The starting design is a 93-residue minibinder aimed at a bacterial peptidoglycan binding-like domain-containing protein. Every structure and every effect on binding described here comes from computation, not measurement.

Target: MTYPWLQREITCVGKGLKRGDHVPDVRKVQEWLTLHDFGVAIDGDFGPATERAVMAFQQKNDLSGNGVVDQGTFAALTAPLQRVLSPPSAAPTLGAMMLACAGQHLEEHPREVGGQNRGPWVRLYMEGNEGQEWAWCAGFTCFIMRQAADALPAKLPVKPTFSCDELAARARAAGIFVSGMHLTDPVSQLTPGSIFLNRKSVTDWTHAGLVTAVHNDTFESIEGNTNDAGDREGYEVCRRIRGYDNKDFVRIQ

Starting design: MAEKVKIENYVYFKSEEEAKKAVEALKELLKDVPNLSFSYKKRSYKYVVYMTLIVDDKQSLKTLKEMRKKVEKKFGKSKNEWQKKLLRFFRVD

Backbone model:
Amino acid sequence: MTYPWLQREITCVGKGLKRGDHVPDVRKVQEWLTLHDFGVAIDGDFGPATERAVMAFQQKNDLSGNGVVDQGTFAALTAPLQRVLSPPSAAPTLGAMMLACAGQHLEEHPREVGGQNRGPWVRLYMEGNEGQEWAWCAGFTCFIMRQAADALPAKLPVKPTFSCDELAARARAAGIFVSGMHLTDPVSQLTPGSIFLNRKSVTDWTHAGLVTAVHNDTFESIEGNTNDAGDREGYEVCRRIRGYDNKDFVRIQ
Amino acid sequence: MAEKVKIENYVYFKSEEEAKKAVEALKELLKDVPNLSFSYKKRSYKYVVYMTLIVDDKQSLKTLKEMRKKVEKKFGKSKNEWQKKLLRFFRVD
């Protein structure tokens, strides 16, 4: 994975960031401190509170506790991004590789920070975009599909998109759309690693995620941009259990 | 003989203390549900509470909804963040 927006998330200014700085990368430091539970205001102002939080993070991570964010400290802050991009365990199919990749992301608990649809995890899944009205659930789902296809390797079964509606349309065009309204035996008709879509109407889907296990009257999932809008944590990547009402699927084998 | 399925879920908590309290609260509240277990462990930099349920394949949705009803009655109006998170195990829609 060598996309430019990924490099911007893991690269720090060469001299390091310290008390008194007001450059854009200060906000990234503050976001990551908050994601590591060293919460500070995300204001782009490297003040005394940010300095103390960096020192505390450094000490917890056996780094120099000097309050300066050098390349080593920034690498430690952004280590969760680097771990999710690590090669996944080998898997025999695209669907199985989707599950391996999604599990790798789930381990790091990706979530919003700094506002609705904001933060480094959202930027990862949304090609550097954030703060838009769009849910990032399709972006997460398609990021996992892209990562899995690269790792296997395999062809992408559909072109990635940020839109649940476009994903449904592309799945139909590719012949891999499975209507939940005609689903009579989910265990035989669906495959773990498939994508689910929440259907609002015959032309409108409001959510997307990954099917991780298929049961007769429920399925298990890994999803992004789900959860009640929280207190301080916001929406996240998490597991859910779902019923089949108002669901459609993209079959990934 | 009815087919059984194993259903797994898990929810993140900020601390070991919250995870332990969540496990204790769910075990007590749902003690009469057979083949249901909760545990927790540290993963990366968070604590995770795991749920495992073994249930009749055709009764999984009903059983989850019944558990959700009990949890919602006890904790659904709580202002406590970790108690409100307990509902996440049983969100089925």
């Amino acid at each position: 994975m060598t996309y430019p927006w990924l490099q911007r998330e893991i690269t720090c200014v060469g001299k390091g960031l310290k008390r008194g700085d007001h450059v854009p990368d200060v906000r990234k430091v503050q976001e990551w401190l908050t994601l590591h539970d060293f919460g500070v205001a995300i204001d782009g102002d490297f003040g005394p509170a940010t300095e103390r939080a960096v020192m505390a993070f450094q000490q917890k991570n056996d780094l120099s506790g000097n309050g300066v964010v050098d390349q080593g400290t920034f690498a430690a802050l952004t280590a969760p991004l680097q771990r999710v991009l690590s090669p996944p365990s080998a898997a025999p199919t695209l669907g199985a590789m989707m599950l391996a990749c999604a599990g790798q992301h789930l381990e790091e608990h990706p979530r919003e920070v700094g506002g609705q649809n904001r933060g480094p995890w959202v930027r990862l899944y949304m090609e550097g975009n954030e703060g838009q009205e769009w849910a990032w659930c399709a972006g997460f789902t398609c990021f996992i599909m892209r990562q899995a296809a690269d790792a296997l390797p395999a062809k992408l079964p559909v072109k990635p998109t940020f839109s649940c509606d476009e994903l449904a349309a592309r799945a139909r065009a590719a012949g891999i759309f499975v209507s939940g309204m005609h689903l009579t035996d989910p265990v035989s008709q669906l495959t773990p690693g498939s994508i689910f879509l929440n259907r609002k109407s015959v032309t409108d889907w409001t959510h997307a995620g990954l099917v991780t296990a298929v049961h007769n009257d429920t399925f298990e999932s890994i999803e992004g941009n789900t959860n009640d809008a929280g207190d301080r944590e916001g929406y996240e990547v998490c597991r859910r259990i779902r019923g089949y009402d108002n669901k459609d699927f993209v079959r990934i084998q | 003989m009815a087919e059984k399925v194993k259903i797994e879920n898990y929810v993140y908590f900020k601390s070991e203390e919250e995870a332990k309290k969540a496990v204790e609260a769910l075990k007590e509240l749902l003690k009469d549900v057979p083949n249901l277990s909760f545990s927790y462990k540290k993963r990366s930099y968070k604590y995770v509470v795991y749920m495992t349920l073994i249930v009749d394949d055709k009764q999984s949705l009903k059983t989850l909804k019944e558990m959700r009803k009990k949890v919602e009655k006890k904790f659904g109006k709580s202002k406590n963040e970790w108690q409100k998170k307990l509902l996440r195990f049983f969100r089925v829609d």

The binder's first strand lies across the target's H215, I241, R239 and L106. Binder residues 43 to 46, around the loop between the second and third strands, meet the target's D37, P80 and E107 to H109. The second helix and the loop before it sit against target N216 to T218, while the third helix and the tail pair with charged target residues, including E236, R240 and R242.

## Trial 1: S60→A

The binder's S60, in the second helix, hydrogen-bonds to target D217 and T218. With alanine in its place, the design ranks lower than the start. A60 only grazes T218, and the first strand loses some contact with target H215 and I241. Removing the hydroxyl, and its hydrogen bonds with it, is the likely cost.

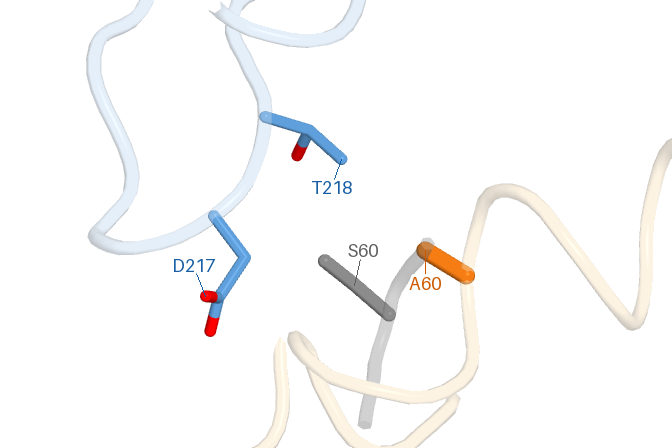
S60→A beside target D217 and T218, with the old side chain gray, the new one orange and target residues blue. Dashes in these pictures mark polar contacts in a single prediction; some don't hold up in repeat predictions, and the text doesn't count them.

## Trial 2: Y10→E, Q59→E, S60→A

On the binder's first strand, Y10 rests against target L106 and R239. The loop residue Q59 skims target D217, and S60 has its hydrogen bonds to D217 and T218. The combination is predicted to be beneficial, and all three mutations enter the running best.

E10 keeps the contact with L106 and forms a salt bridge with R239, while E59 has no lasting partner and A60 just brushes T218. Since S60→A ranks lower alone, the gain probably comes from the other mutations. The new charge pair is an attractive explanation, but Y10→E is not tested by itself.

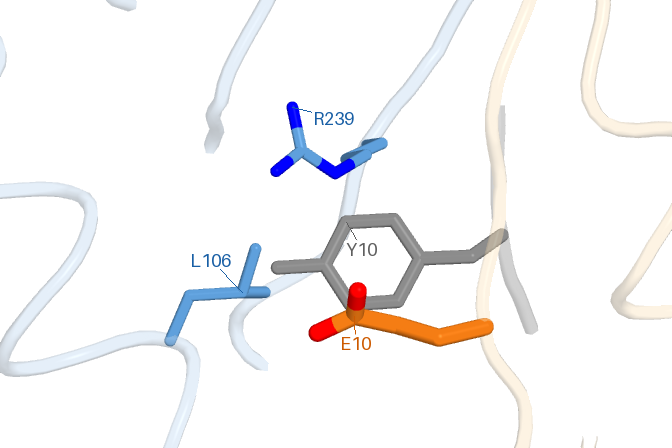
Y10→E with target L106 and R239.

## Trial 3: N9→E, E10→G, L61→N

The binder's N9 lightly touches target R239, E10 pairs with that arginine, and L61 in the second helix leans on target T218 and I241. This variant is a far poorer predicted binder and is dropped.

It has no reliable placement on the target, so there are no new contacts to read. Glycine removes the salt bridge and tends to destabilize strands, and asparagine puts a polar group where leucine covered a nonpolar surface. Any of the three mutations could contribute.

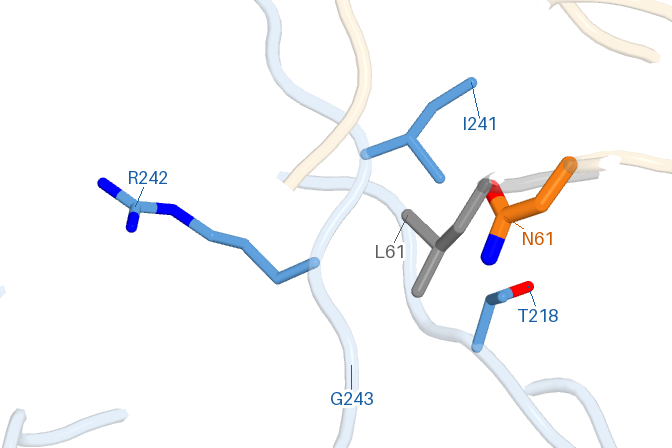
L61→N with target T218, I241, R242 and G243.

## Trial 4: V5→I

V5, on the binder's first strand, sits against target H215. Enlarging it to isoleucine is computed to be unfavorable, so valine stays. I5 touches the same histidine, while the binder's S44 loses a hydrogen bond to target R83. The extra methyl group may nudge the binder's position, though the local contacts give no clear reason.

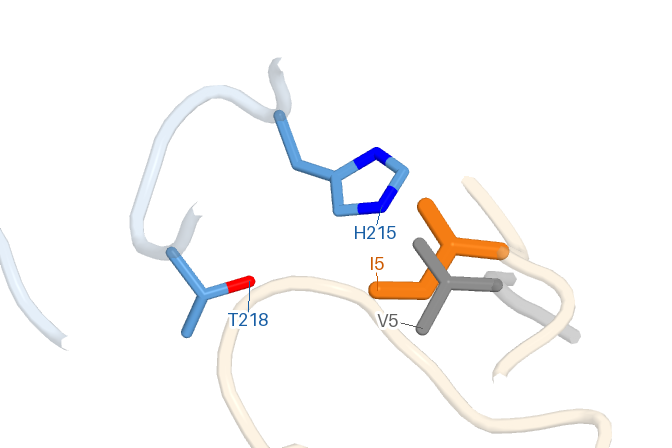
V5→I with target H215 and T218.

## Trial 5: Y12→H, D57→K, R91→H

The binder's Y12 hydrogen-bonds to the backbone of target L106 and touches H109. D57, in a loop, hydrogen-bonds along target N216 to T218 but lies near the negative charge of D217. In the tail, R91 forms a salt bridge with target E236 and lies against the positive R240. The variant ranks about level with the running best and is not adopted.

H12 keeps only H109, K57 rests on N216, and H91 hydrogen-bonds to R240. Relief of charge repulsion may offset the lost bonds, or those bonds may be worth little.

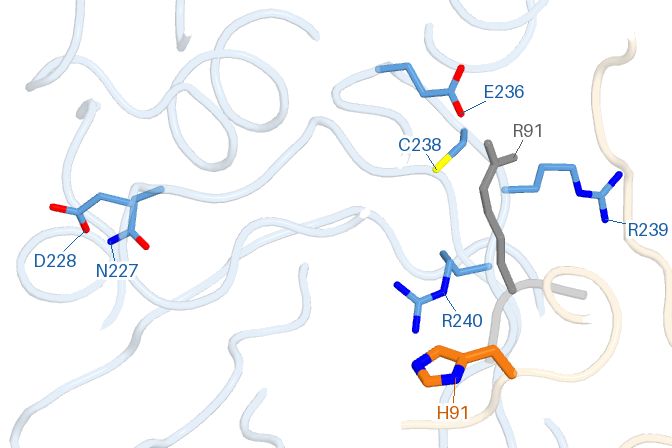
R91→H with target N227, D228, E236, C238, R239 and R240.

## Trial 6: D57→W

Here the binder's D57, with its hydrogen bonds to target N216, D217 and T218, is replaced on its own. The mutation is predicted to be neutral, and aspartate stays. W57 lies against N216 without those bonds. Together with the lysine variant, this suggests a tolerant position, where a network of hydrogen bonds matters less than its appearance implies.

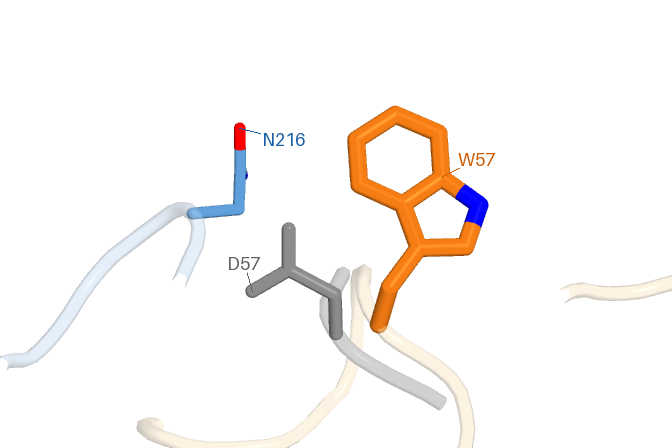
D57→W near target N216, with the old binder laid onto the new pose.

## Trial 7: K14→M, F90→D, D93→N

The binder's K14, in a loop, touches target D37, while F90 in the third helix has no consistent target contact. The terminal D93 hydrogen-bonds with target I241, R242 and G243. The design ranks far lower, and the mutations are discarded.

M14 still touches D37, D90 has no partner, and N93 merely rests against R242. Two charges that complement the nearby target surface are gone, and replacing a phenylalanine with aspartate may disturb the binder's own packing. The trial cannot separate these effects.

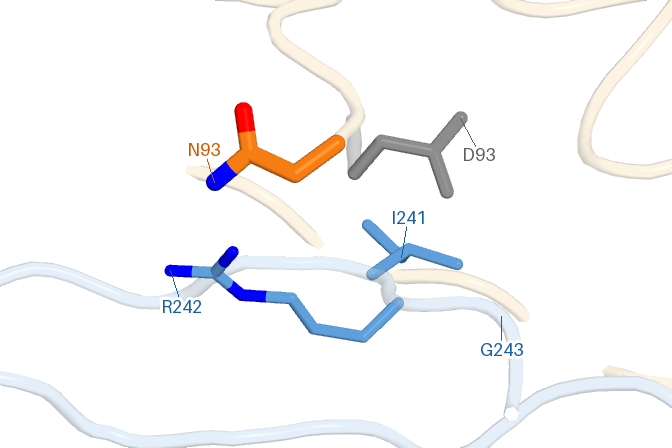
D93→N with target I241, R242 and G243.

## Trial 8: K6→M

K6, on the binder's first strand, makes only glancing contact with target E220. Methionine leaves the ranking essentially unchanged and is not kept. M6 is just as loosely engaged, so this side chain probably contributes little to the interface.

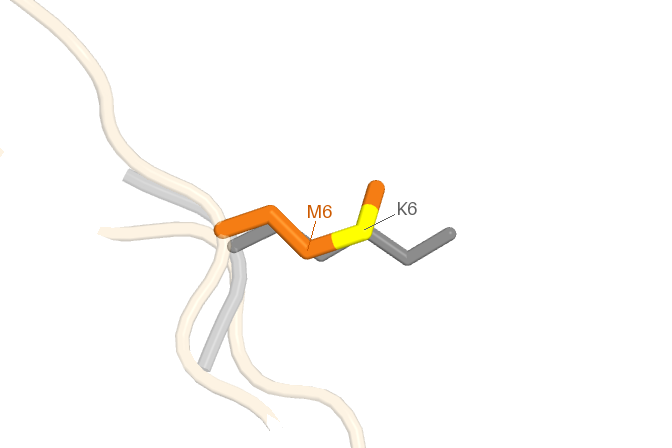
K6→M, with no target residue close enough to be drawn.

## Trial 9: E10→I, R43→H, L61→D

The binder's E10 forms a salt bridge with target R239, R43 on the second strand forms one with target E107, and L61 covers target T218 and I241. Changing all three is predicted to be strongly deleterious, and the running best stands.

The model cannot dock this variant with confidence. Both charge pairs are removed, and an aspartate replaces a nonpolar contact near the acidic target D217. As in trial 3, positions 10 and 61 change together, which points to their importance without isolating either.

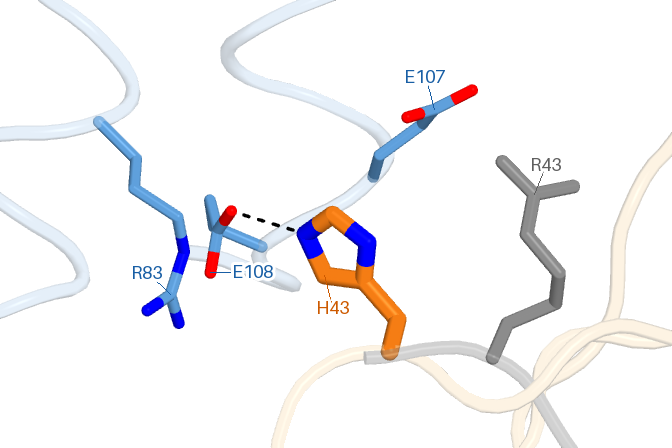
R43→H with target R83, E107 and E108.

## Trial 10: E8→W

E8, on the binder's first strand, has slight contact with target R239. Tryptophan here gives a poorer predicted binder and is set aside.

W8 lies against R239 and hydrogen-bonds to it through the backbone. Elsewhere, however, binder S44 loses its bond to target R83, and Y45 leaves target H36 and P80. The bulky ring seems to gain local contact at the expense of this loop's fit.

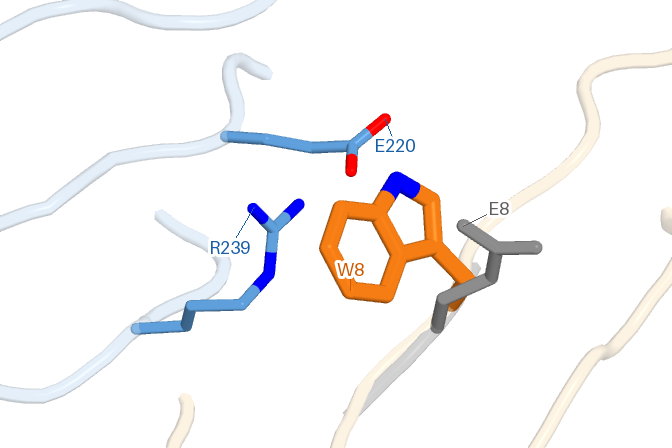
E8→W with target E220 and R239.

## Trial 11: K46→R

K46, on the binder's third strand, forms a salt bridge with target D37 and sits near the positive R111. Arginine is computed to be favorable and is carried forward.

R46 keeps D37, adds a salt bridge to target E233, and both touches and hydrogen-bonds to H109. Its broad guanidinium group can engage several partners at once, which probably explains the gain despite the nearby R111.

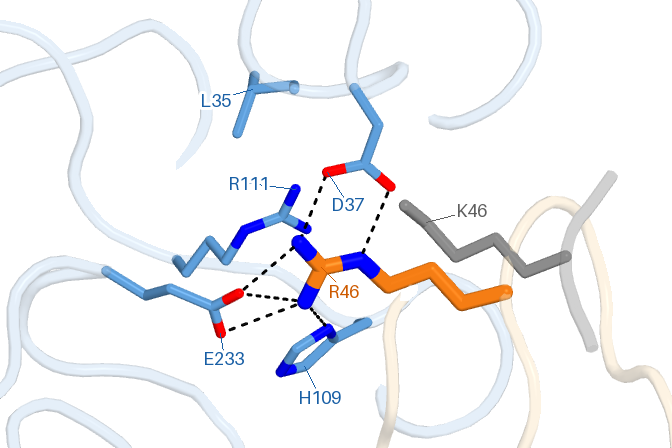
K46→R with target L35, D37, H109, R111 and E233.

## Trial 12: E81→K

In the binder's third helix, E81 touches target R232 and lies near the negative D231. Reversing its charge is predicted to be neutral, so the running best is unchanged. K81 also touches R232, now positive against positive. With opposite charges side by side on the target, the mutation seems to exchange one repulsion for another.

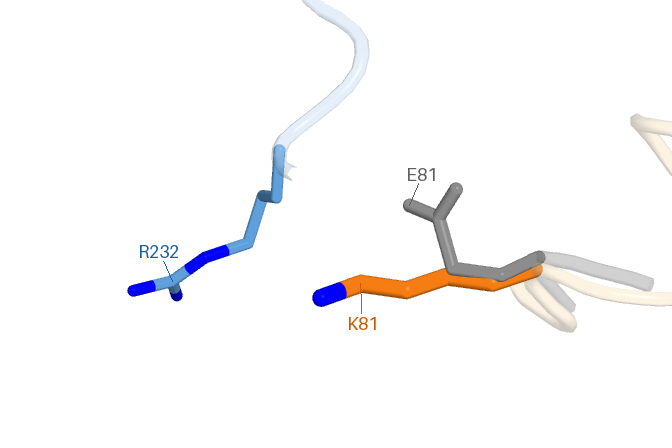
E81→K with target R232.

## Trial 13: S44→Q

The binder's loop residue S44 hydrogen-bonds to target R83 and E108. The glutamine variant ranks lower, and serine is retained. Q44 makes only faint contact with either partner, and the neighboring binder Y45 loses its hydrogen bond to the E108 backbone. The longer side chain is probably a poor fit for such a close approach.

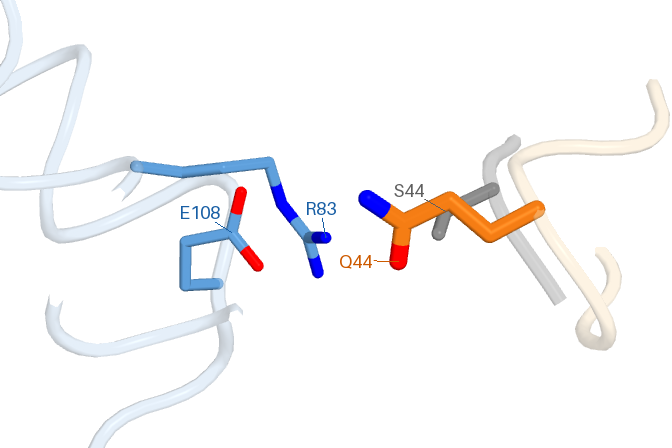
S44→Q with target R83 and E108, the old binder laid onto the new pose.

## Trial 14: E3→K, M67→L, E81→K

Neither E3, near the binder's N-terminus, nor M67, in its second helix, stays in contact with the target. E81 again lies by target D231 and R232. The result is a better predicted binder, and all three mutations join the running best.

K3 and L67 remain off the interface, while K81 now rests against D231. Because E81→K alone is neutral, the gain seems to need at least one of the others. The contacts do not explain it, though overall charge or internal packing might.

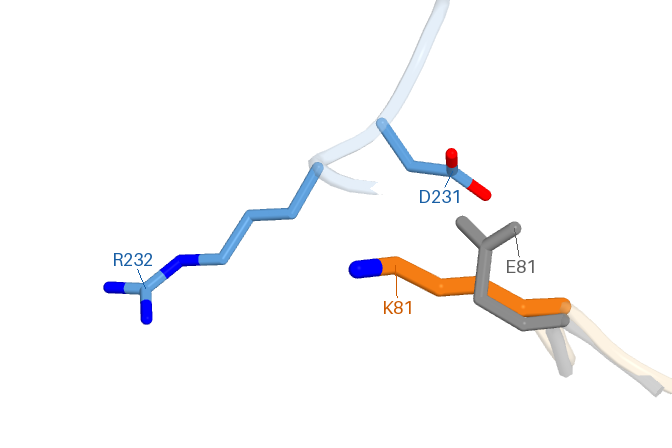
E81→K with target D231 and R232.

## Trial 15: N9→V

In the running best, N9 on the binder's first strand lies against target I241. Valine is computed to be highly unfavorable and is not kept.

V9 still touches I241, but binder E8 loses its backbone hydrogen bond to target E220, and E10 loses contact with target L106. The branched side chain may shift the strand, although these changes only partly account for so large a drop.

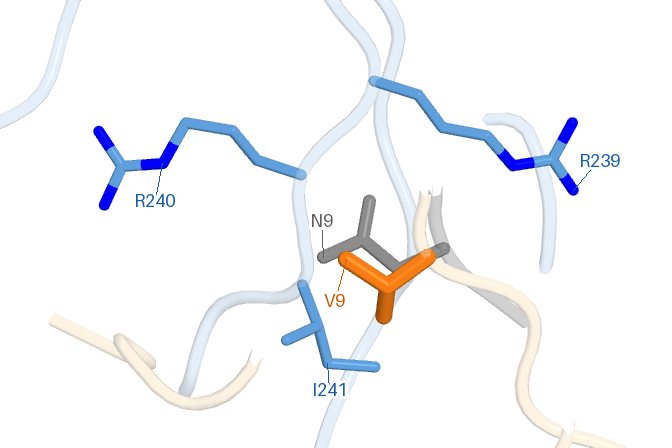
N9→V with target R239, R240 and I241.

## The final design

The best design overall comes from trial 14 and carries E3→K, Y10→E, K46→R, Q59→E, S60→A, M67→L and E81→K. It is a far better predicted binder than the start, with a confidently modelled interface.

Final design: MAKKVKIENEVYFKSEEEAKKAVEALKELLKDVPNLSFSYKKRSYRYVVYMTLIVDDKEALKTLKELRKKVEKKFGKSKNKWQKKLLRFFRVD

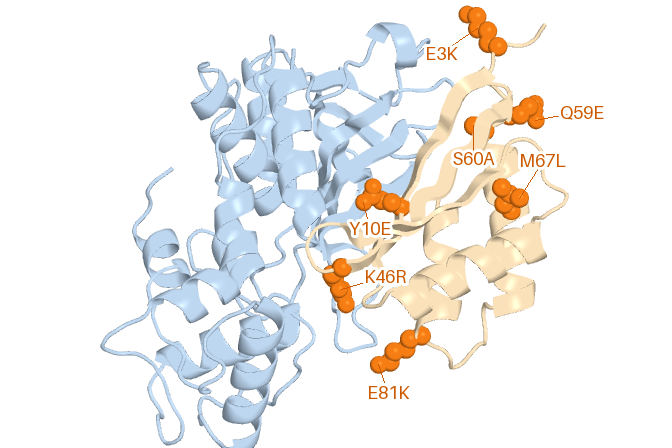
The final complex, with the target pale blue, the binder pale orange and the side chains that differ from the start as orange spheres.

## What the target wants

The predictions favor a binder with arginine at 46, reaching the target's D37, E233 and H109, and a small hydrogen-bonding serine at 44, facing R83 and E108. On the first strand, they favor asparagine over valine at 9 and offer no reward for more bulk at 5 or 8.

Evidence from combined mutations also supports glutamate at binder position 10 beside target L106 and R239, although its salt bridge is absent from the final model. It likewise supports a nonpolar leucine at 61 against target T218, arginine at 43 by E107, and aspartate at 93 pairing with R240 and R242. Binder positions 6 and 57 appear tolerant.

The predictions argue against changing 10 and 61 together, lengthening 44, or removing the hydroxyl at 60 without compensation. They also discourage adding a local contact that loosens the fit of the loop at 44 and 45.